Editing a minibinder against a TonB C-terminal domain-containing protein

The target was a TonB C-terminal domain-containing protein from a Gemmatimonadota bacterium.

Target sequence: MTRLLLALAALLTVATPASGQLVVQTGERPPRRPEVECTEVFLPAPGDTTRGVYWKPYVRSMVIIKGQPPKKYLDSLVTLTMRVDRRGKVDSTIVTGMPDSGFVRKLRKFSRDLIFVPALYQGCAVSGWASMRFTFGASGSEQRIWPDD

Starting binder sequence: MIDFDNVKLIYVDEEGKELIEEVKNAKSPEELKKIAKKYKGLKKNVGFLSNDEKSKTLVIAEYDKKGNITQFTKIKIDKKTNEVDVKIPYIKV

Folding the sequences together gives this model.
């Protein structure tokens, strides 16, 4: 587990793709192909520039997390980086920006209850990475206005 | 539970419709706080969905056990990246 997480982190930092290697999603998401046609469809290795259209996972449903982290961590950006499997379920969660282990455990539990539409590559469901960013605020002092926030 | 593919109007009775219109027309966080206090005791889910070319934004009321609105949470989804930003609270009552 630890070596896998470290390897994933290292791959993520090293494997940040060069701009344009996968076509960024635009327009309408294509229909999903039957699973029997998808057994040999995988994301290309990082750095492979020969690949087709990729659609990122997107959140379909969530329950609003309750509670606040310790006060010293309010107004800081907390990021969940989640691996979403071919079925739309989160099977791995990396939490950054939250040193409190108890609250991290709460965030991991929250992430396991999320439902995503999985990533598509060449019309096939594949594992993909999604992110969700939280700001746990001290404030009701925001001066933003509708509708632009 | 929020279903982002099927969010339309979160609230359907007459009192809830009035609250939604006031929230949509609010120009500042102070106005939202006043609106939340005006509707104390309402036990209905209330939210506003803004859906444009770049993003989906949902602002929802959260309630205590007595049915008082205690805060609003904002959820914004970027349509190009599918990244989700959550502010908890967006506005605290």
């Amino acid at each position: 587990m630890t070596r896998l997480l470290l390897a994933l982190a290292a791959l993520l930092t090293v494997a940040t793709p060069a701009s344009g290697q996968l076509v960024v999603q635009t327009g309408e998401r294509p229909p999903r192909r039957p699973e029997v046609e998808c057994t040999e469809v995988f994301l290309p290795a990082p750095g492979d520039t020969t690949r087709g259209v990729y659609w990122k996972p997107y959140v379909r449903s969530m329950v609003i997390i309750k509670g606040q982290p310790p006060k010293k961590y309010l107004d800081s950006l907390v990021t969940l980086t989640m691996r979403v499997d071919r079925r739309g379920k989160v099977d791995s969660t990396i939490v950054t920006g939250m040193p409190d282990s108890g609250f991290v455990r709460k965030l991991r539990k929250f992430s396991r209850d999320l439902i995503f539409v999985p990533a598509l590559y060449q019309g096939c469901a594949v594992s993909g990475w999604a992110s969700m960013r939280f700001t746990f605020g001290a404030s009701g002092s925001e001066q933003r206005i509708w509708p632009d926030d | 539970m929020i279903d982002f593919d099927n969010v339309k109007l979160i609230y359907v009775d007459e009192e809830g419709k009035e609250l939604i219109e006031e929230v949509k027309n609010a120009k500042s966080p102070e106005e939202l706080k006043k609106i939340a206090k005006k509707y104390k005791g309402l036990k209905k889910n209330v939210g506003f969905l803004s859906n444009d070319e770049k993003s989906k934004t949902l602002v929802i009321a959260e309630y205590d056990k007595k049915g008082n609105i205690t805060q609003f949470t904002k959820i914004k989804i970027d349509k190009k990246t599918n990244e989700v930003d959550v502010k908890i609270p967006y506005i605290k009552v």

All structures and binding outcomes here were computed predictions, not laboratory measurements.

1. The edits L32V and V84Q made the modelled interaction much weaker than that of the starting design, the first reference. The variant had no reliable placement on the target. Binder Val84, in strand 4, had rested against target Val59 and Met132 while forming a backbone hydrogen bond with Arg133. A polar glutamine may have suited that nonpolar patch poorly. Binder Leu32, in helix 2, had no lasting target contact, but its edit could also have contributed.

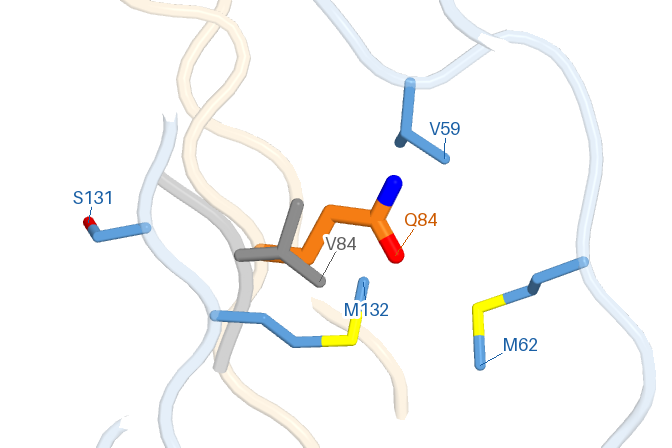
V84Q laid onto the reference pose, with the old side chain gray, the new one orange, and target Val59, Met62, Ser131 and Met132 blue. Throughout, dashed lines are the polar contacts of just the one model drawn; the description keeps to bonds found in a majority of the models.

2. With F4L, A26P and F48L, the modelled interaction stayed about the same, and the reference was kept. Binder Phe4, in the N-terminal loop, had lain against target Val59, Arg60 and Met62. Binder Phe48 in strand 1 had met target Trp146, which the loop residue Ala26 only grazed. The binder shifted, and none of the replacements held a contact, so the old contacts seemed dispensable in the new pose.

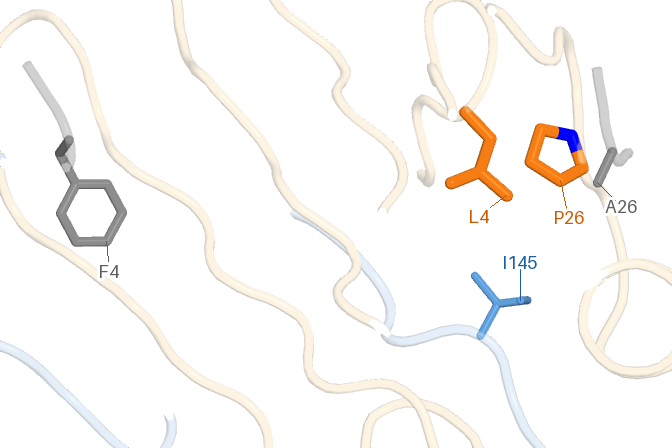
F4L and A26P with target Ile145, the reference laid onto the variant's pose.

3. Combining F4W with D5R weakened the modelled interaction. Binder Trp4 only brushed target Val59, losing the phenylalanine's packing and backbone bond to Arg60. Binder Asp5 had sat near target Arg60, so an arginine there may have been repelled. As the binder moved, a salt bridge from its Lys76 to target Asp148 replaced one from its Lys74 to Asp149.

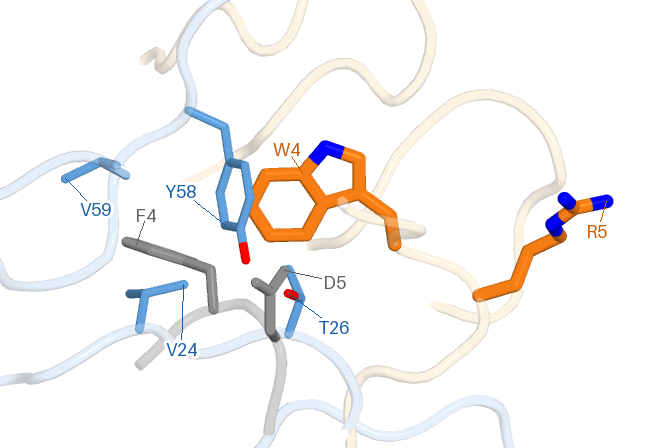
F4W and D5R with target Val24, Thr26, Tyr58 and Val59, the reference laid onto the variant's pose.

4. The variant carrying L32M and F48I had a much weaker modelled interaction and no dependable pose. Binder Phe48 had contacted target Trp146, but variant 2 had tolerated losing that ring. Either the branched isoleucine fitted strand 1 badly, or Leu32, also changed in variant 1, may have supported the binder's own fold.

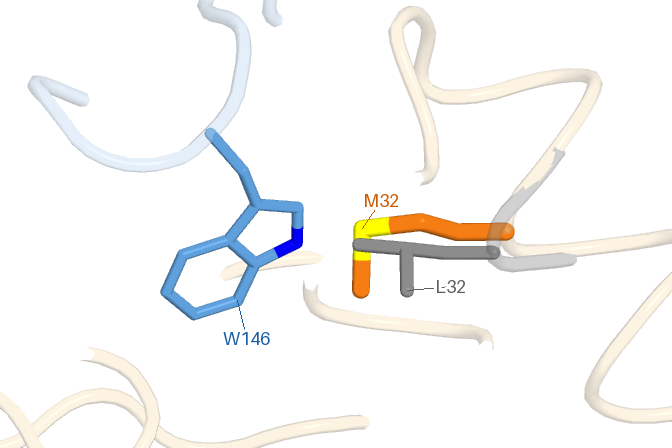
L32M laid onto the reference pose near target Trp146.

5. After K80A and D85N, the modelled interaction was far weaker. Binder Asp85, in strand 4, had formed a salt bridge with target Arg133, which neutral asparagine could not reproduce. The binder shifted, leaving Asn85 loosely beside target Gln143 and Arg144, and contacts with Lys56, Met62 and Asp149 disappeared. Binder loop position 80 had no regular contact before or after, making the lost charge pair the likelier cause.

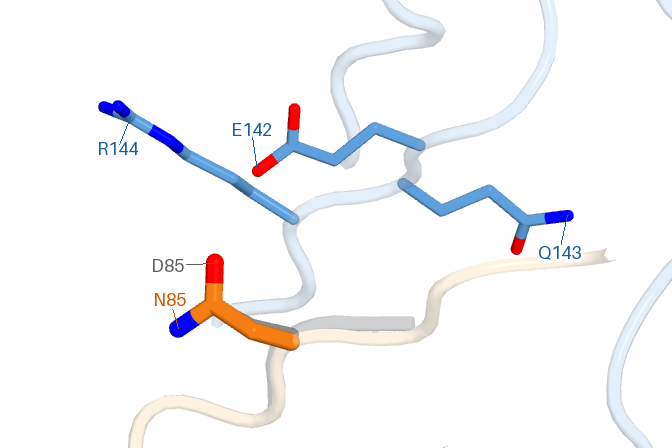
D85N with target Glu142, Gln143 and Arg144, the reference laid onto the variant's pose.

6. Introducing E30L and I75Y weakened the modelled interaction sharply and left the binder's placement uncertain. Binder Ile75, in strand 3, had nestled against target Met62 and Ile64, where tyrosine may have been too bulky or polar. Binder Glu30, in helix 2, had made no stable target contact, and its share in the result was unknown.

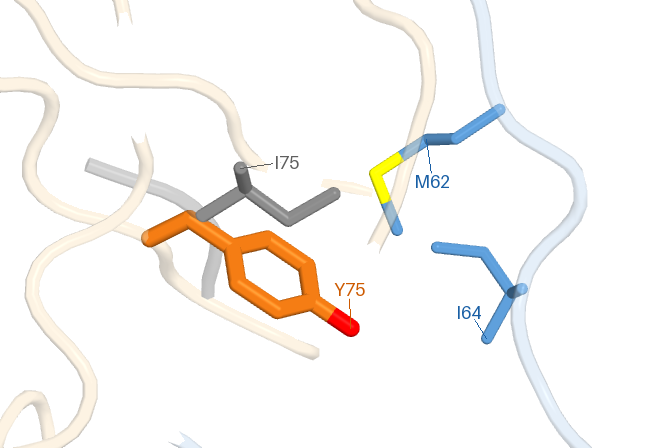
I75Y laid onto the reference pose beside target Met62 and Ile64.

7. The edits E30K, K74R and P89V made the modelled interaction stronger, and this variant became the reference. In a shifted pose, binder Arg74 kept the lysine's salt bridge to target Asp149, while also lying against Trp146 and hydrogen bonding to its backbone. Arginine's broad, flat end suits such combined roles. Binder Val89, in strand 4, met target Ser139 and Trp146, where proline had met Gly137. Binder Lys30 gained a backbone bond to target Ser139, and binder Leu32 reached Trp146, although Ile88 lost target Phe134. A fuller grip on the target's C-terminal loop probably helped, but no single edit could be credited.

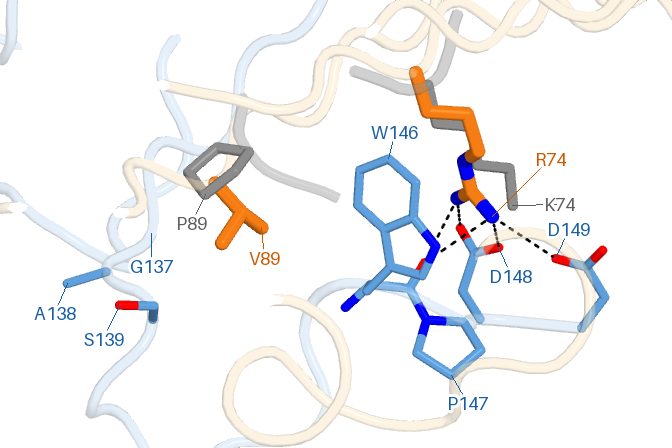
K74R and P89V with target Gly137 to Ser139 and Trp146 to Asp149.

8. Pairing L32G with R74G gave a much weaker modelled interaction, with no settled pose. Both binder side chains had pressed against target Trp146, and Arg74 had also paired with Asp149. Glycine could supply neither the packing nor the charge, and its flexibility may have loosened helix 2 and strand 3.

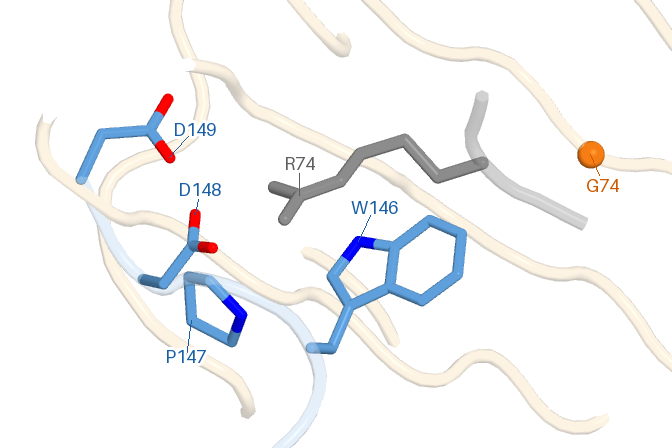
R74G laid onto the reference pose near target Trp146 to Asp149.

9. The modelled interaction was essentially unchanged by D3N and F4M, so the reference stood. Binder position 3 skimmed target Arg60 and Ser61 either way. Binder Met4 kept the packing and backbone bond with target Arg60 but gave up Val59 and Met62, and the binder's contacts with target Thr26 also lapsed. As in variant 2, an aromatic ring at position 4 appeared unnecessary.

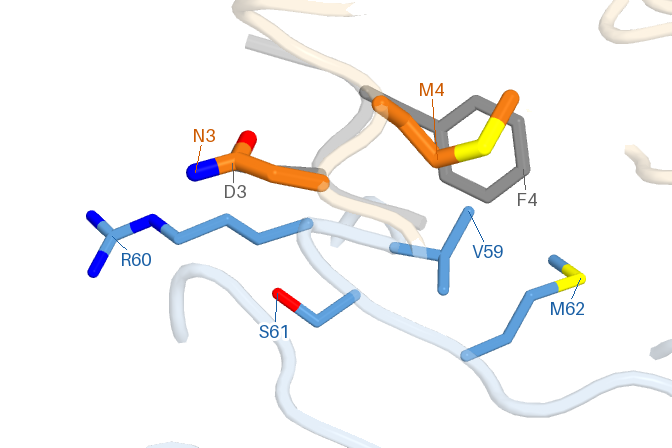
F4M and D3N with target Val59, Arg60, Ser61 and Met62.

10. With I60S and K76V, the modelled interaction grew stronger, and the variant became the new reference. Binder Ile60, in strand 2, had leaned on target Ile64, which serine hardly reached. In strand 3, binder Val76 lost the lysine's faint contact with target Asp149. Elsewhere, binder Lys87 gained packing on target Trp146, while binder Val59 lost it and binder Glu62 lost its salt bridge to target Lys66. These contacts did not readily explain the gain.

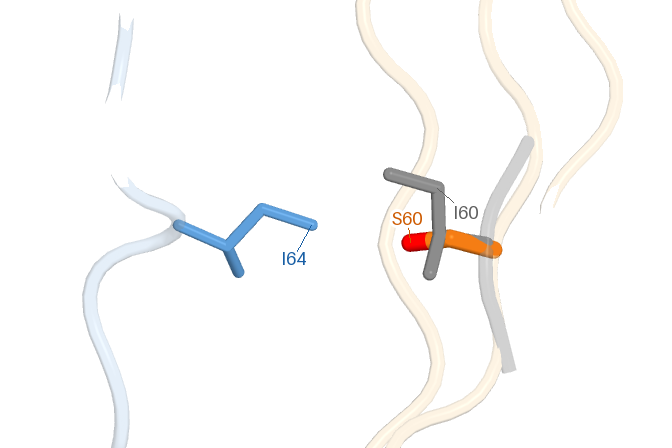
I60S beside target Ile64.

11. Making D3E and S28E left the modelled interaction about level, and neither edit was carried forward. In the reference, binder Asp3 had a salt bridge to target Arg60, and the loop residue Ser28 touched target Glu142. The glutamates made only glancing contacts, with target Arg60 and Ser61 and with Ile145, respectively. Small gains at target Ser61 and Ala138 may have compensated.

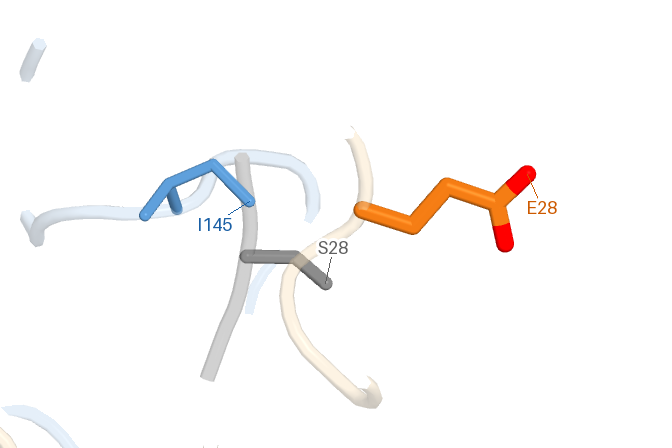
S28E with target Ile145, the reference laid onto the variant's pose.

12. A weaker modelled interaction followed F72L and K87L. Binder Lys87, in strand 4, had packed against target Ile145 and Trp146 and hydrogen bonded to the Ile145 backbone. Leucine touched target Thr135, Arg144 and Ile145 but could not make that bond. Binder Leu72 also met target Ile145, where phenylalanine had grazed Trp146. Binder Val59 regained target Trp146, but binder Val23 lost its hydrogen bond there and Arg74 its packing. Added nonpolar contacts apparently did not make up for these losses.

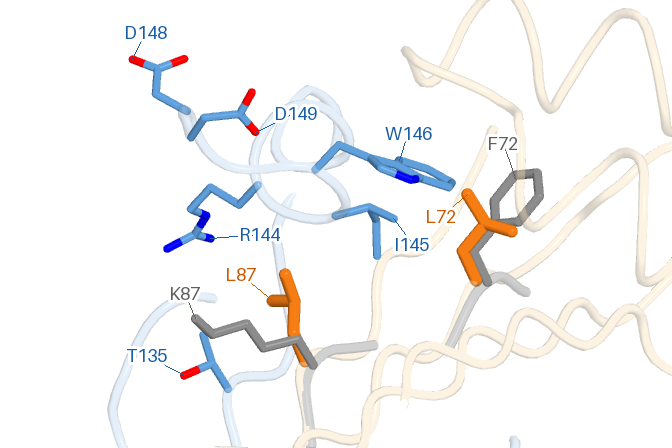
K87L and F72L with target Thr135, Arg144, Ile145, Trp146, Asp148 and Asp149.

13. Together, D3E and K27Y made the modelled interaction weaker. The binder's loop residue Lys27 had formed a backbone bond with target Ile145, despite lying near the like-charged Arg144. The pose shifted, neither new residue held a contact, and binder Met1 and Asp5 lost contacts with target Arg60 to Met62. Since variant 11 had tolerated D3E, the tyrosine was the more likely cause.

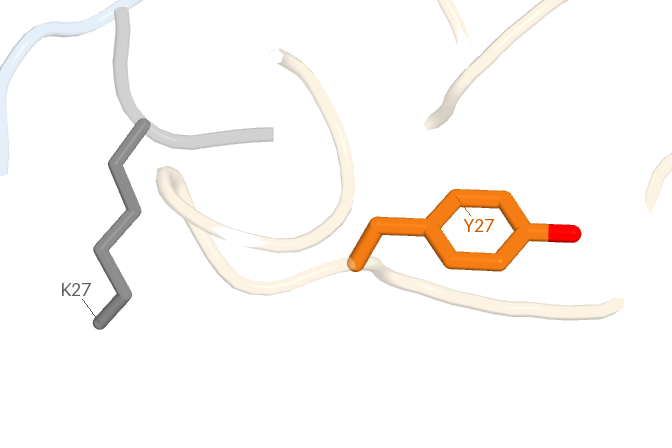
K27Y, with the reference laid onto the variant's pose and no target residue close enough to draw.

14. Under D5G, N82T and E83R, the modelled interaction became much weaker, and no pose was convincing. Binder Asp5 had formed a salt bridge with target Arg60. Binder Asn82, in strand 4, had hydrogen bonded to the backbone of target Lys56 and Pro57 and touched Thr26 and Tyr58. The edits removed that charge, shortened that polar side chain and put an arginine near target Arg133. Any of these could have mattered.

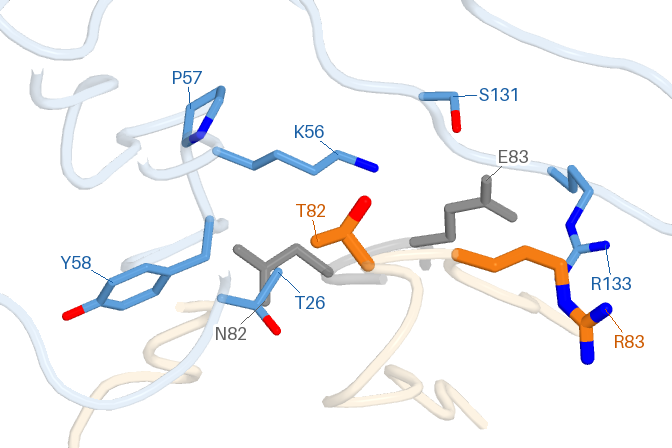
N82T and E83R laid onto the reference pose among target Thr26, Lys56, Pro57, Tyr58, Ser131 and Arg133.

15. The edits I77T and K87E greatly weakened the modelled interaction, and the binder could not be placed with confidence. Binder Ile77, in strand 3, had packed against target Val59, and threonine offered less nonpolar surface. Glutamate at binder position 87 could not donate the lysine's hydrogen bond to target Ile145, and may have been repelled by Asp148 and Asp149.

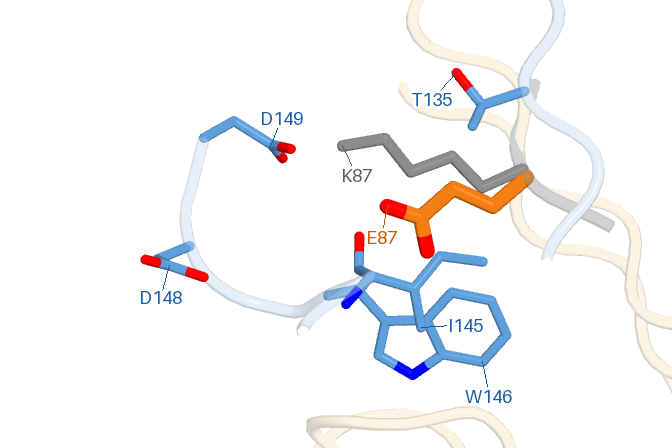
K87E laid onto the reference pose near target Thr135, Ile145, Trp146, Asp148 and Asp149.

16. With M1F, V84I and K87A, the modelled interaction was far weaker. Binder Ile84 preserved the valine's contacts, and Phe1 kept target Ser61 and Val63 but lost Met62. Binder Ala87 scarcely reached target Thr135 and Ile145, and other contacts with Ile145, Trp146 and Asp149 fell away. All three replacements of Lys87 had accompanied weaker predictions, suggesting that it helped secure this target loop, though it was never edited alone.

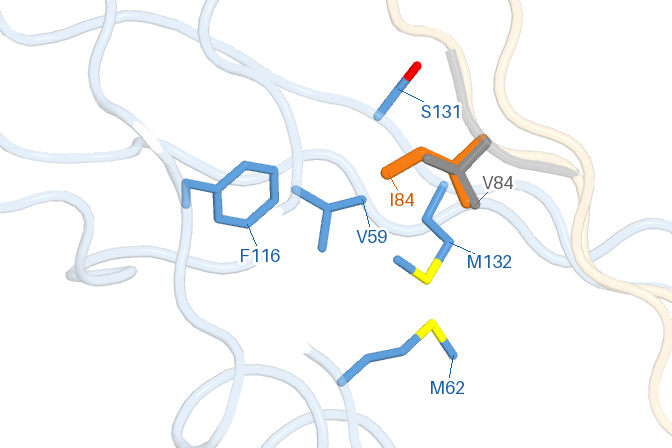
V84I with target Val59, Met62, Phe116, Ser131 and Met132.

17. The combination of P29V, E62R and E83K produced a much weaker modelled interaction without a trustworthy pose. Binder Pro29, in helix 2, had fitted against target Gly137, Ala138, Ser139, Ser141 and Ile145, a fit that valine may have spoiled. Binder Glu62 had touched target Ile64, and Glu83 had lain near target Arg133. Reversing their charges may have brought repulsion from target Lys66 and Arg133.

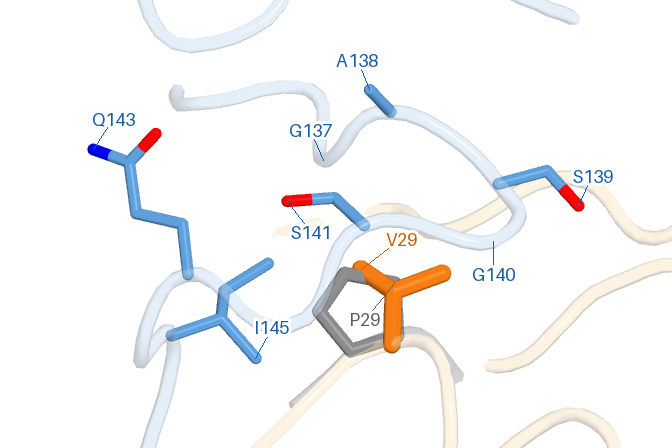
P29V laid onto the reference pose beside target Gly137 to Ser141, Gln143 and Ile145.

The best design was variant 10, carrying E30K, I60S, K74R, K76V and P89V. Its modelled interaction was much stronger than the starting design's, and its interface was confidently predicted.

Final binder sequence: MIDFDNVKLIYVDEEGKELIEEVKNAKSPKELKKIAKKYKGLKKNVGFLSNDEKSKTLVSAEYDKKGNITQFTRIVIDKKTNEVDVKIVYIKV

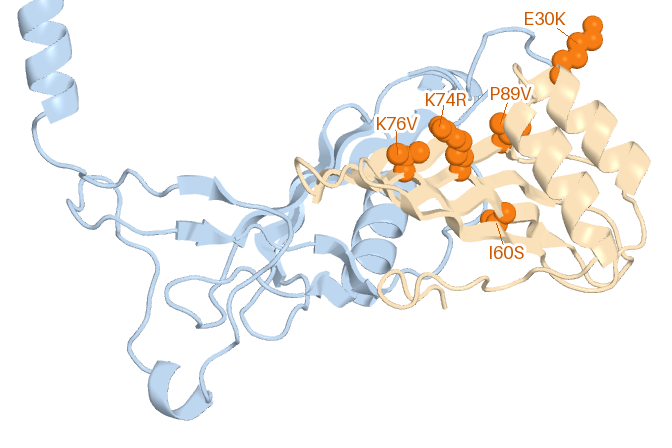
The final complex, with the target pale blue, the binder pale orange, and side chains that differ from the start shown as orange spheres.

The predictions favored a binder that paired its backbone with two stretches of the target: binder Ile2 and Phe4 with target Met62 and Arg60, and binder Val84, Val86 and Ile88 with target Arg133, Thr135 and Gly137. Aliphatic side chains at binder positions 75, 77, 84, 86 and 88 covered target Val59, Met62, Met132, Phe134 and Phe136. Binder Asp5 and Asp85 matched target Arg60 and Arg133, and binder Asn82 bonded to the backbone of target Lys56 and Pro57.

At the target's C-terminal loop, the predictions favored compact or nonpolar side chains at binder positions 29, 32 and 89, against Ile145 and Trp146. They also favored long basic ones: binder Lys30 for target Glu142, Arg74 for Trp146 and Asp149, and Lys87 for Ile145 and Trp146. Binder positions 3, 4 and 28 tolerated some change. The edits to avoid appeared to be replacing Leu32 or Lys87, removing Asp85's charge, placing positive charges near target Arg60 or Arg133, and putting polar groups on the nonpolar patch. Because every variant combined edits, these preferences remained inferences.